Antibody Fv mutants against a (3R)-hydroxymyristoyl-(acyl carrier protein) dehydratase from Planctomycetota

Target: MKKAFPSPPEILPHAYPFIMIDKIIKFEEKISIVCIKNVSLNDEYLGGHYQKNTNFPALPQVLVLEAMVQSSGLVLGNTKDKVAYLCLIKEATFEKSVVAGDQLVITSRITQSFTPFYVFEAVATVDSEIASKAVITLSLTIKGTT

Starting Fv, numbered sequentially along each chain: VH: QVQLVQSGAEVKKPGSSVKVSCKASGGNINKYMISWVRQAPGQGLEWMGWIILVLDLINYAQKFQGRVIITADESSNTAYMELNSLKSEDTAVYYCAKSDKSGDDDDDDDGFPPMDIWGQGTMVTVSS VL: DIVLTQTPLSLPVSLGDQASISCRSSQSLLDSNGNNYLHWYLQKPGQSPKLLIYKASNRFSGVPDRFSGSGSGTDFTLKISRVEAEDLGVYFCSQQIPDLPTTFGAGTKLELK

All structures and binding outcomes here were predicted by computation, and none was measured experimentally.

VH S102->D, in CDR-H3, left predicted affinity about the same. The serine had rested against target loop residue T115, while the aspartate found no lasting partner, so that contact seemed dispensable. The starting Fv remained the template.

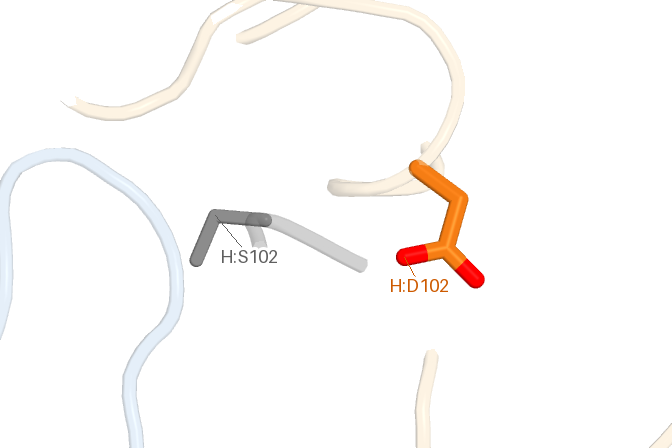
VH S102->D, with the old side chain gray and the new one orange; target residues, blue in these close-ups, are too distant to appear here. Here and below, any dashes link polar atoms that lie close in one sampled model; the text follows the consensus of the predictions, so the two can differ.

VH I52->V + L55->F, both in CDR-H2, was predicted to impair binding severely. VH I52 had packed against target F114 and F117, and VH L55 against those rings plus Q112, S113 and V119. Reshaping both may have spoiled the fit to this largely hydrophobic strand surface, but the mutant could not be placed reliably, leaving its contacts unknown.

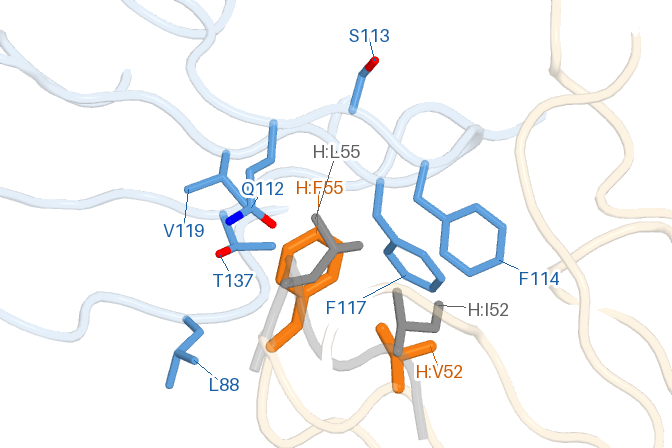
VH I52->V + L55->F with target Q112, F114, F117 and V119.

With VH V54->A + VL S32->F, in CDR-H2 and CDR-L1, the modelled interface was no better or worse. The alanine only grazed target Q112, where valine had packed. The phenylalanine lay against target D81, which serine had merely brushed, but an acidic loop residue offers a ring little hydrophobic surface. Neither mutation was kept.

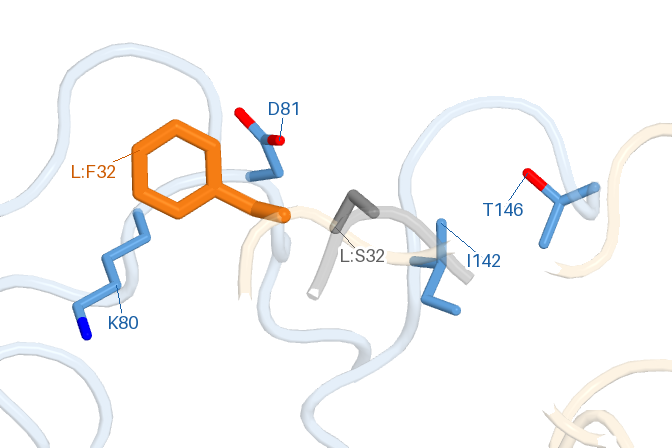
VL S32->F with target K80, D81 and I142.

VH D108->G, in CDR-H3, had no appreciable effect on predicted binding. Neither residue held a stable contact with the target, so this acid apparently contributed little.

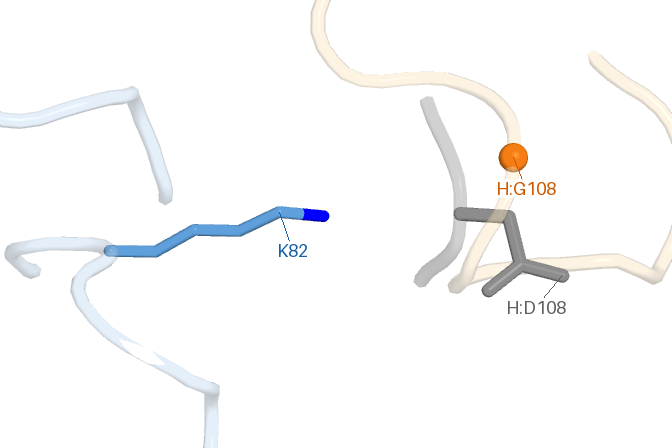
VH D108->G with target K82.

VH L55->D made predicted affinity fall sharply. No trustworthy pose emerged, so the explanation was tentative. The leucine had sat among target F114, F117 and V119, where a carboxylate would shed water with little to compensate its charge.

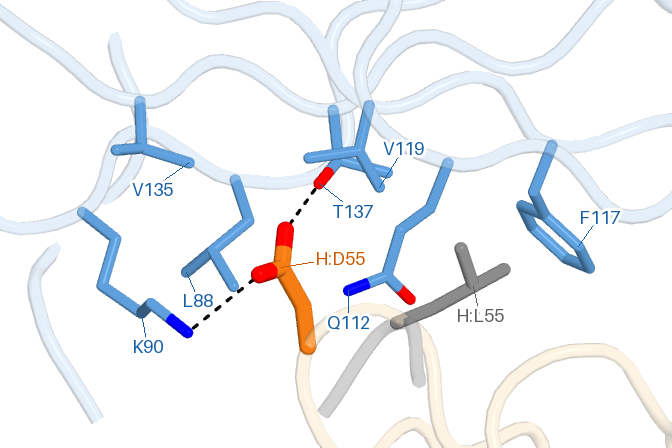
VH L55->D with target K90, Q112, F117 and V119.

VL D99->G, in CDR-L3, improved the modelled interface. Both residues only skimmed target T141, and the differences lay elsewhere. VL D31 gained a salt bridge to target K82, VH D110 a hydrogen bond to target Y118, and the VH G111 backbone one to target T115, while VH L55 left target S113. Removing a charge or freeing the backbone may have let the loops settle differently. This mutant became the template.

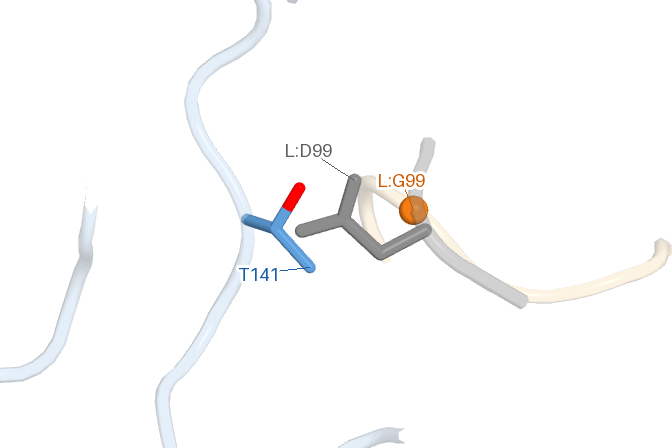
VL D99->G with target T141.

On adding VH M33->F + D100->W, in CDR-H1 and CDR-H3, the modelled interface deteriorated. The phenylalanine packed on target F114 as methionine had, but the tryptophan lost the aspartate's faint touch there. VH P113 also left F114, and the hydrogen bonds to target T115 and Y118 disappeared. New contacts with target C87 and T141 did not compensate. The added bulk may have displaced CDR-H3, though neither mutation could be singled out.

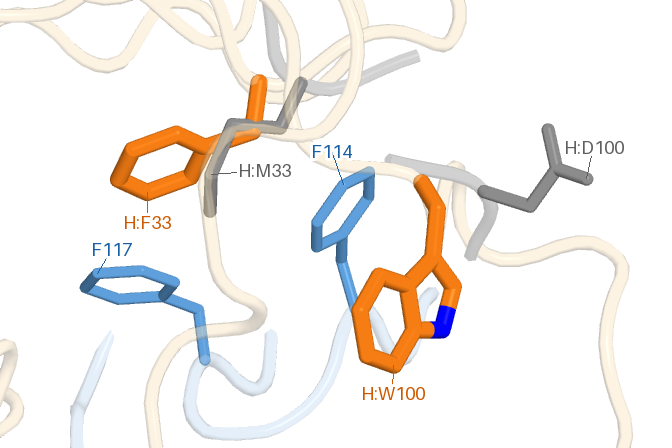
VH M33->F + D100->W with target F114 and F117.

Predicted affinity dropped steeply with VH D56->S + D100->A. In CDR-H2, D56 had formed a salt bridge with target strand residue K90, which the neutral serine scarcely reached. The alanine made no steady contact, VH K101 came off target F114, and the hydrogen bonds to target T115 and Y118 were lost, although VH D110 gained packing on target I142. The broken salt bridge was a plausible cause, but both mutants that replaced VH D100 had done badly, so that residue may also have supported its loop.

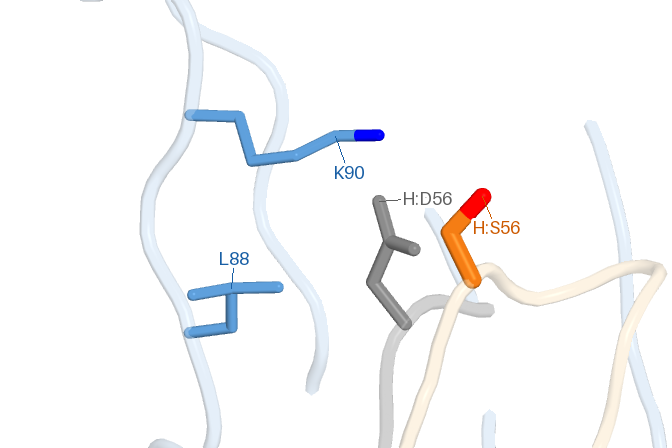
VH D56->S with target L88 and K90.

VH L55->F, this time alone, was predicted to impair binding. The template's leucine packed on target Q112, F117 and V119, and the ring added S113 and F114. Touching more residues did not help, perhaps because a large, rigid side chain fitted the site awkwardly. This mutation could have explained part of the earlier loss alongside VH I52->V.

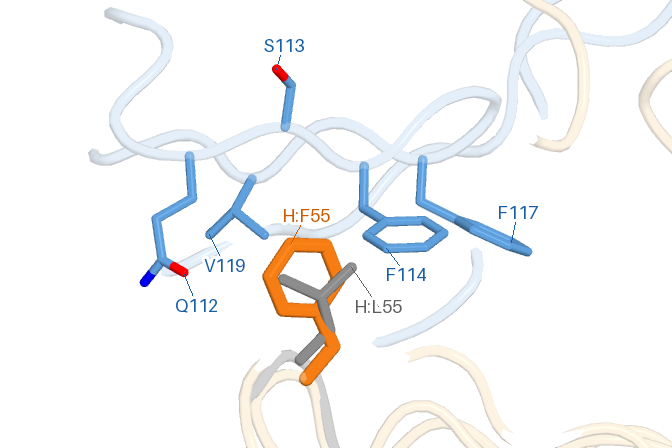
VH L55->F with target Q112, S113, F114, F117 and V119.

VH V54->G + P113->K, in CDR-H2 and CDR-H3, left predicted affinity roughly level. Glycine, like valine in this template, hardly met target Q112, and lysine gave up the proline's packing on target F114. The salt bridge from VH D110 to target K82 and the hydrogen bonds to target T115 and Y118 also vanished, suggesting that none was essential. The template was unchanged.

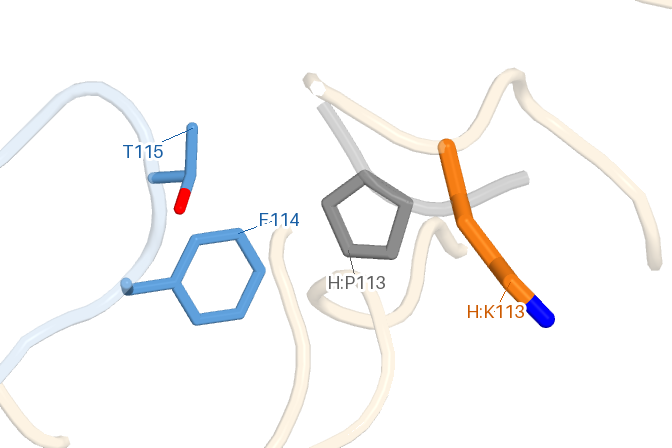
VH P113->K with target F114 and T115.

With VH L55->V, predicted affinity rose. Valine kept target F117 and V119 and exchanged Q112 for S113, while neighbouring VH V54 took up the packing on Q112. The gain came despite losing the hydrogen bonds to target T115 and Y118 and the salt bridge from VL D31 to target K82. Given the results with phenylalanine and aspartate, the site seemed to prefer a compact hydrophobic side chain, which may have let CDR-H2 sit closer. The valine joined the template.

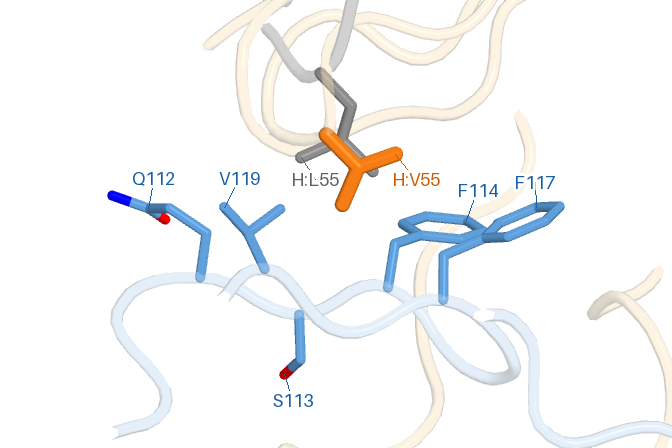
VH L55->V with target Q112, S113, F117 and V119.

VH K31->D + D108->W, in CDR-H1 and CDR-H3, did not shift predicted binding appreciably. VH position 31 stayed at the fringe of target F114 with either charge. VH D108, which in this template paired with target K80, gave way to a tryptophan that packed on target K30, L76 and L140 and made a backbone hydrogen bond to K82. VH P113 lost target F114. The exchanges may have cancelled out, and the pair was not retained.

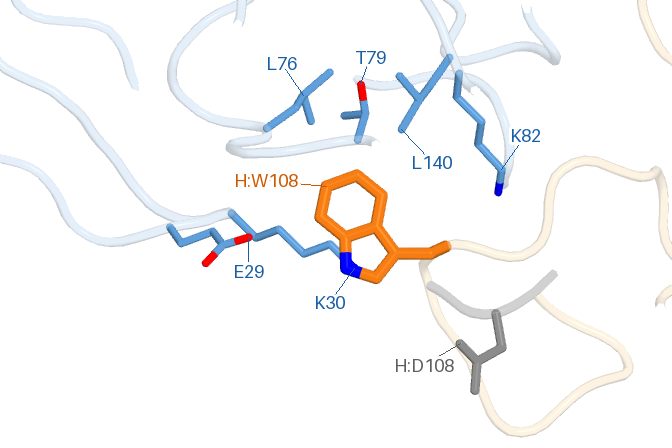
VH D108->W with target K30, L76, K82 and L140.

VH K101->D + F112->H, both in CDR-H3, was predicted to improve binding. The lysine had packed on target F114 and hydrogen-bonded to the S113 backbone. The aspartate kept F114 and bonded instead to target T115, including its backbone, as suits a short acceptor beside a polar loop. The histidine abandoned the phenylalanine's packing on target P116 and F117. The pose shifted, with VH D105 replacing VH D110 at target K82, VH V55 reaching target Q112 and VH P113 leaving F114. Neither mutation was tested alone, and both entered the template.

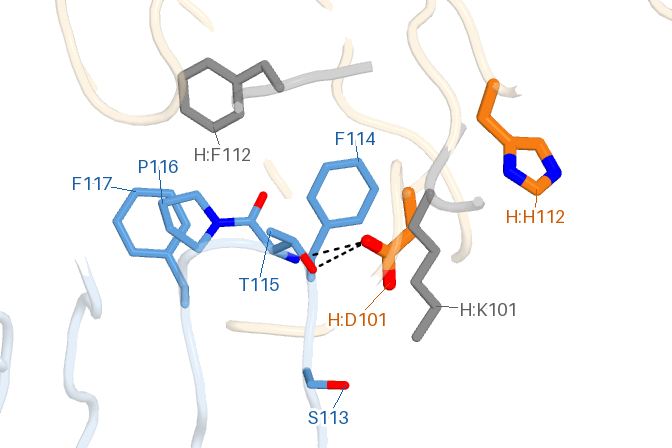
VH K101->D + F112->H with target F114, T115, P116 and F117.

VH L57->Y, in CDR-H2, lowered predicted affinity. The leucine had nestled against target strand residues L88, F117 and T137. Tyrosine kept L88 and F117 but traded T137 for C87, suggesting that the longer, flat side chain could not occupy the same recess.

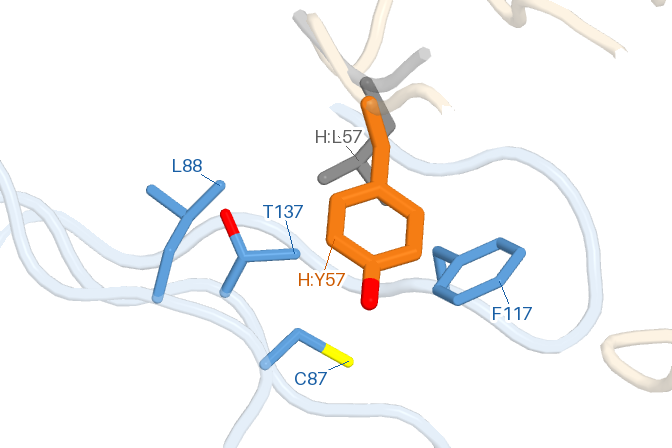
VH L57->Y with target C87, L88, F117 and T137.

The modelled interface also deteriorated with VH L57->F. This ring touched target C87 and F117 but lost both L88 and T137. Aromatic size and shape, more than tyrosine's hydroxyl, therefore seemed to be the difficulty, and leucine stayed.

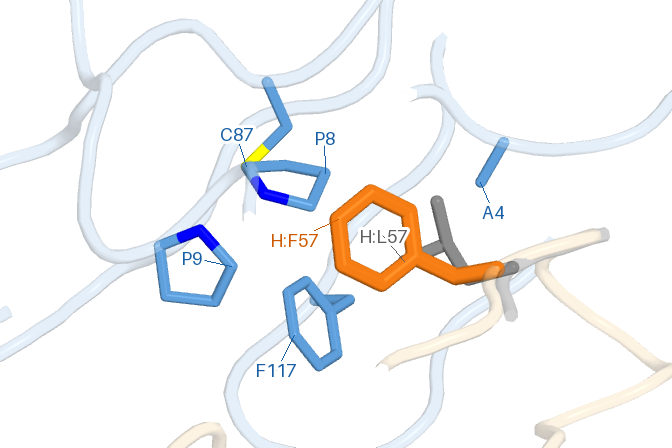
VH L57->F with target C87 and F117.

VH D104->Q, in CDR-H3, made little difference to predicted affinity. A salt bridge with target loop residue K30 gave way to a hydrogen bond with target S113, and VH D105 lost its bridge to target K82. These ion pairs were perhaps worth little in competition with water. The template kept its aspartate.

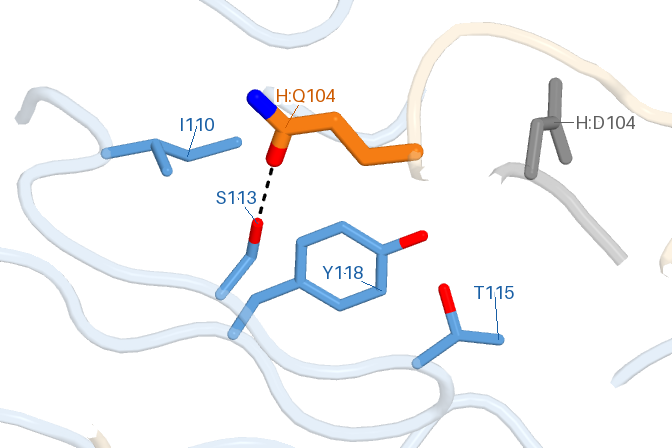
VH D104->Q with target S113, T115 and Y118.

After VH G103->D, also in CDR-H3, predicted binding held steady. The glycine backbone had hydrogen-bonded to target T115, whereas the aspartate made no persistent contact. That bond appeared expendable, and the mutation was not adopted.

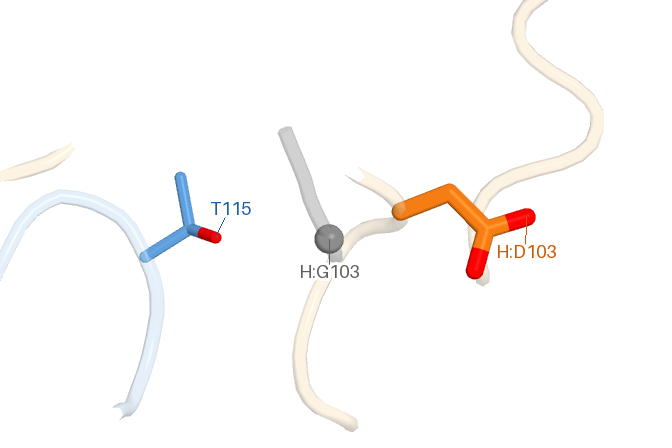
VH G103->D with target T115.

The best design carried VH L55->V + K101->D + F112->H and VL D99->G. Its interface was modelled with confidence, and its predicted binding was far better than that of the starting Fv.

Final Fv: VH: QVQLVQSGAEVKKPGSSVKVSCKASGGNINKYMISWVRQAPGQGLEWMGWIILVVDLINYAQKFQGRVIITADESSNTAYMELNSLKSEDTAVYYCAKSDDSGDDDDDDDGHPPMDIWGQGTMVTVSS VL: DIVLTQTPLSLPVSLGDQASISCRSSQSLLDSNGNNYLHWYLQKPGQSPKLLIYKASNRFSGVPDRFSGSGSGTDFTLKISRVEAEDLGVYFCSQQIPGLPTTFGAGTKLELK

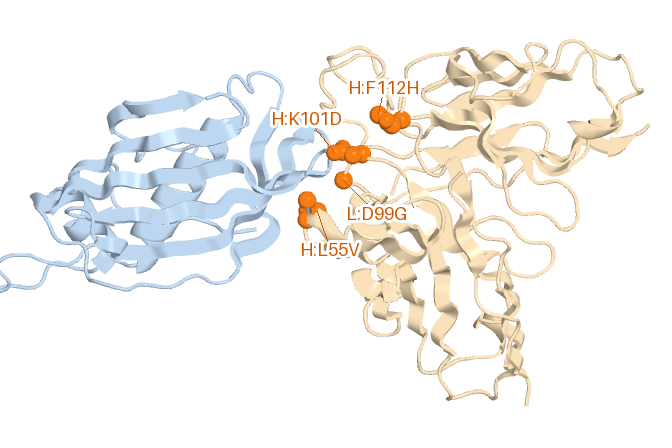
The final complex, with the target pale blue, the binder pale orange and side chains that differ from the start as orange spheres.

Overall, the predictions favored hydrophobic cover for target F114, F117 and V119, supplied by VH M33, W50, I52, V55 and L57. Compact aliphatic side chains did best at the most sensitive sites, with valine at VH 55 and leucine at VH 57, the latter reaching target L88 and T137. They also favored keeping VH D56 opposite target K90, keeping VH D100, and placing an acceptor at VH 101 beside target T115, though these preferences rested on paired mutations. Glycine was preferred to aspartate at VL 99, at the edge of the interface. The acids at VH 104 and 108, near target lysines, were replaceable. The changes to avoid were aromatic rings at VH 55 or 57, an acid at VH 55, and added bulk at VH 33 and 100 together.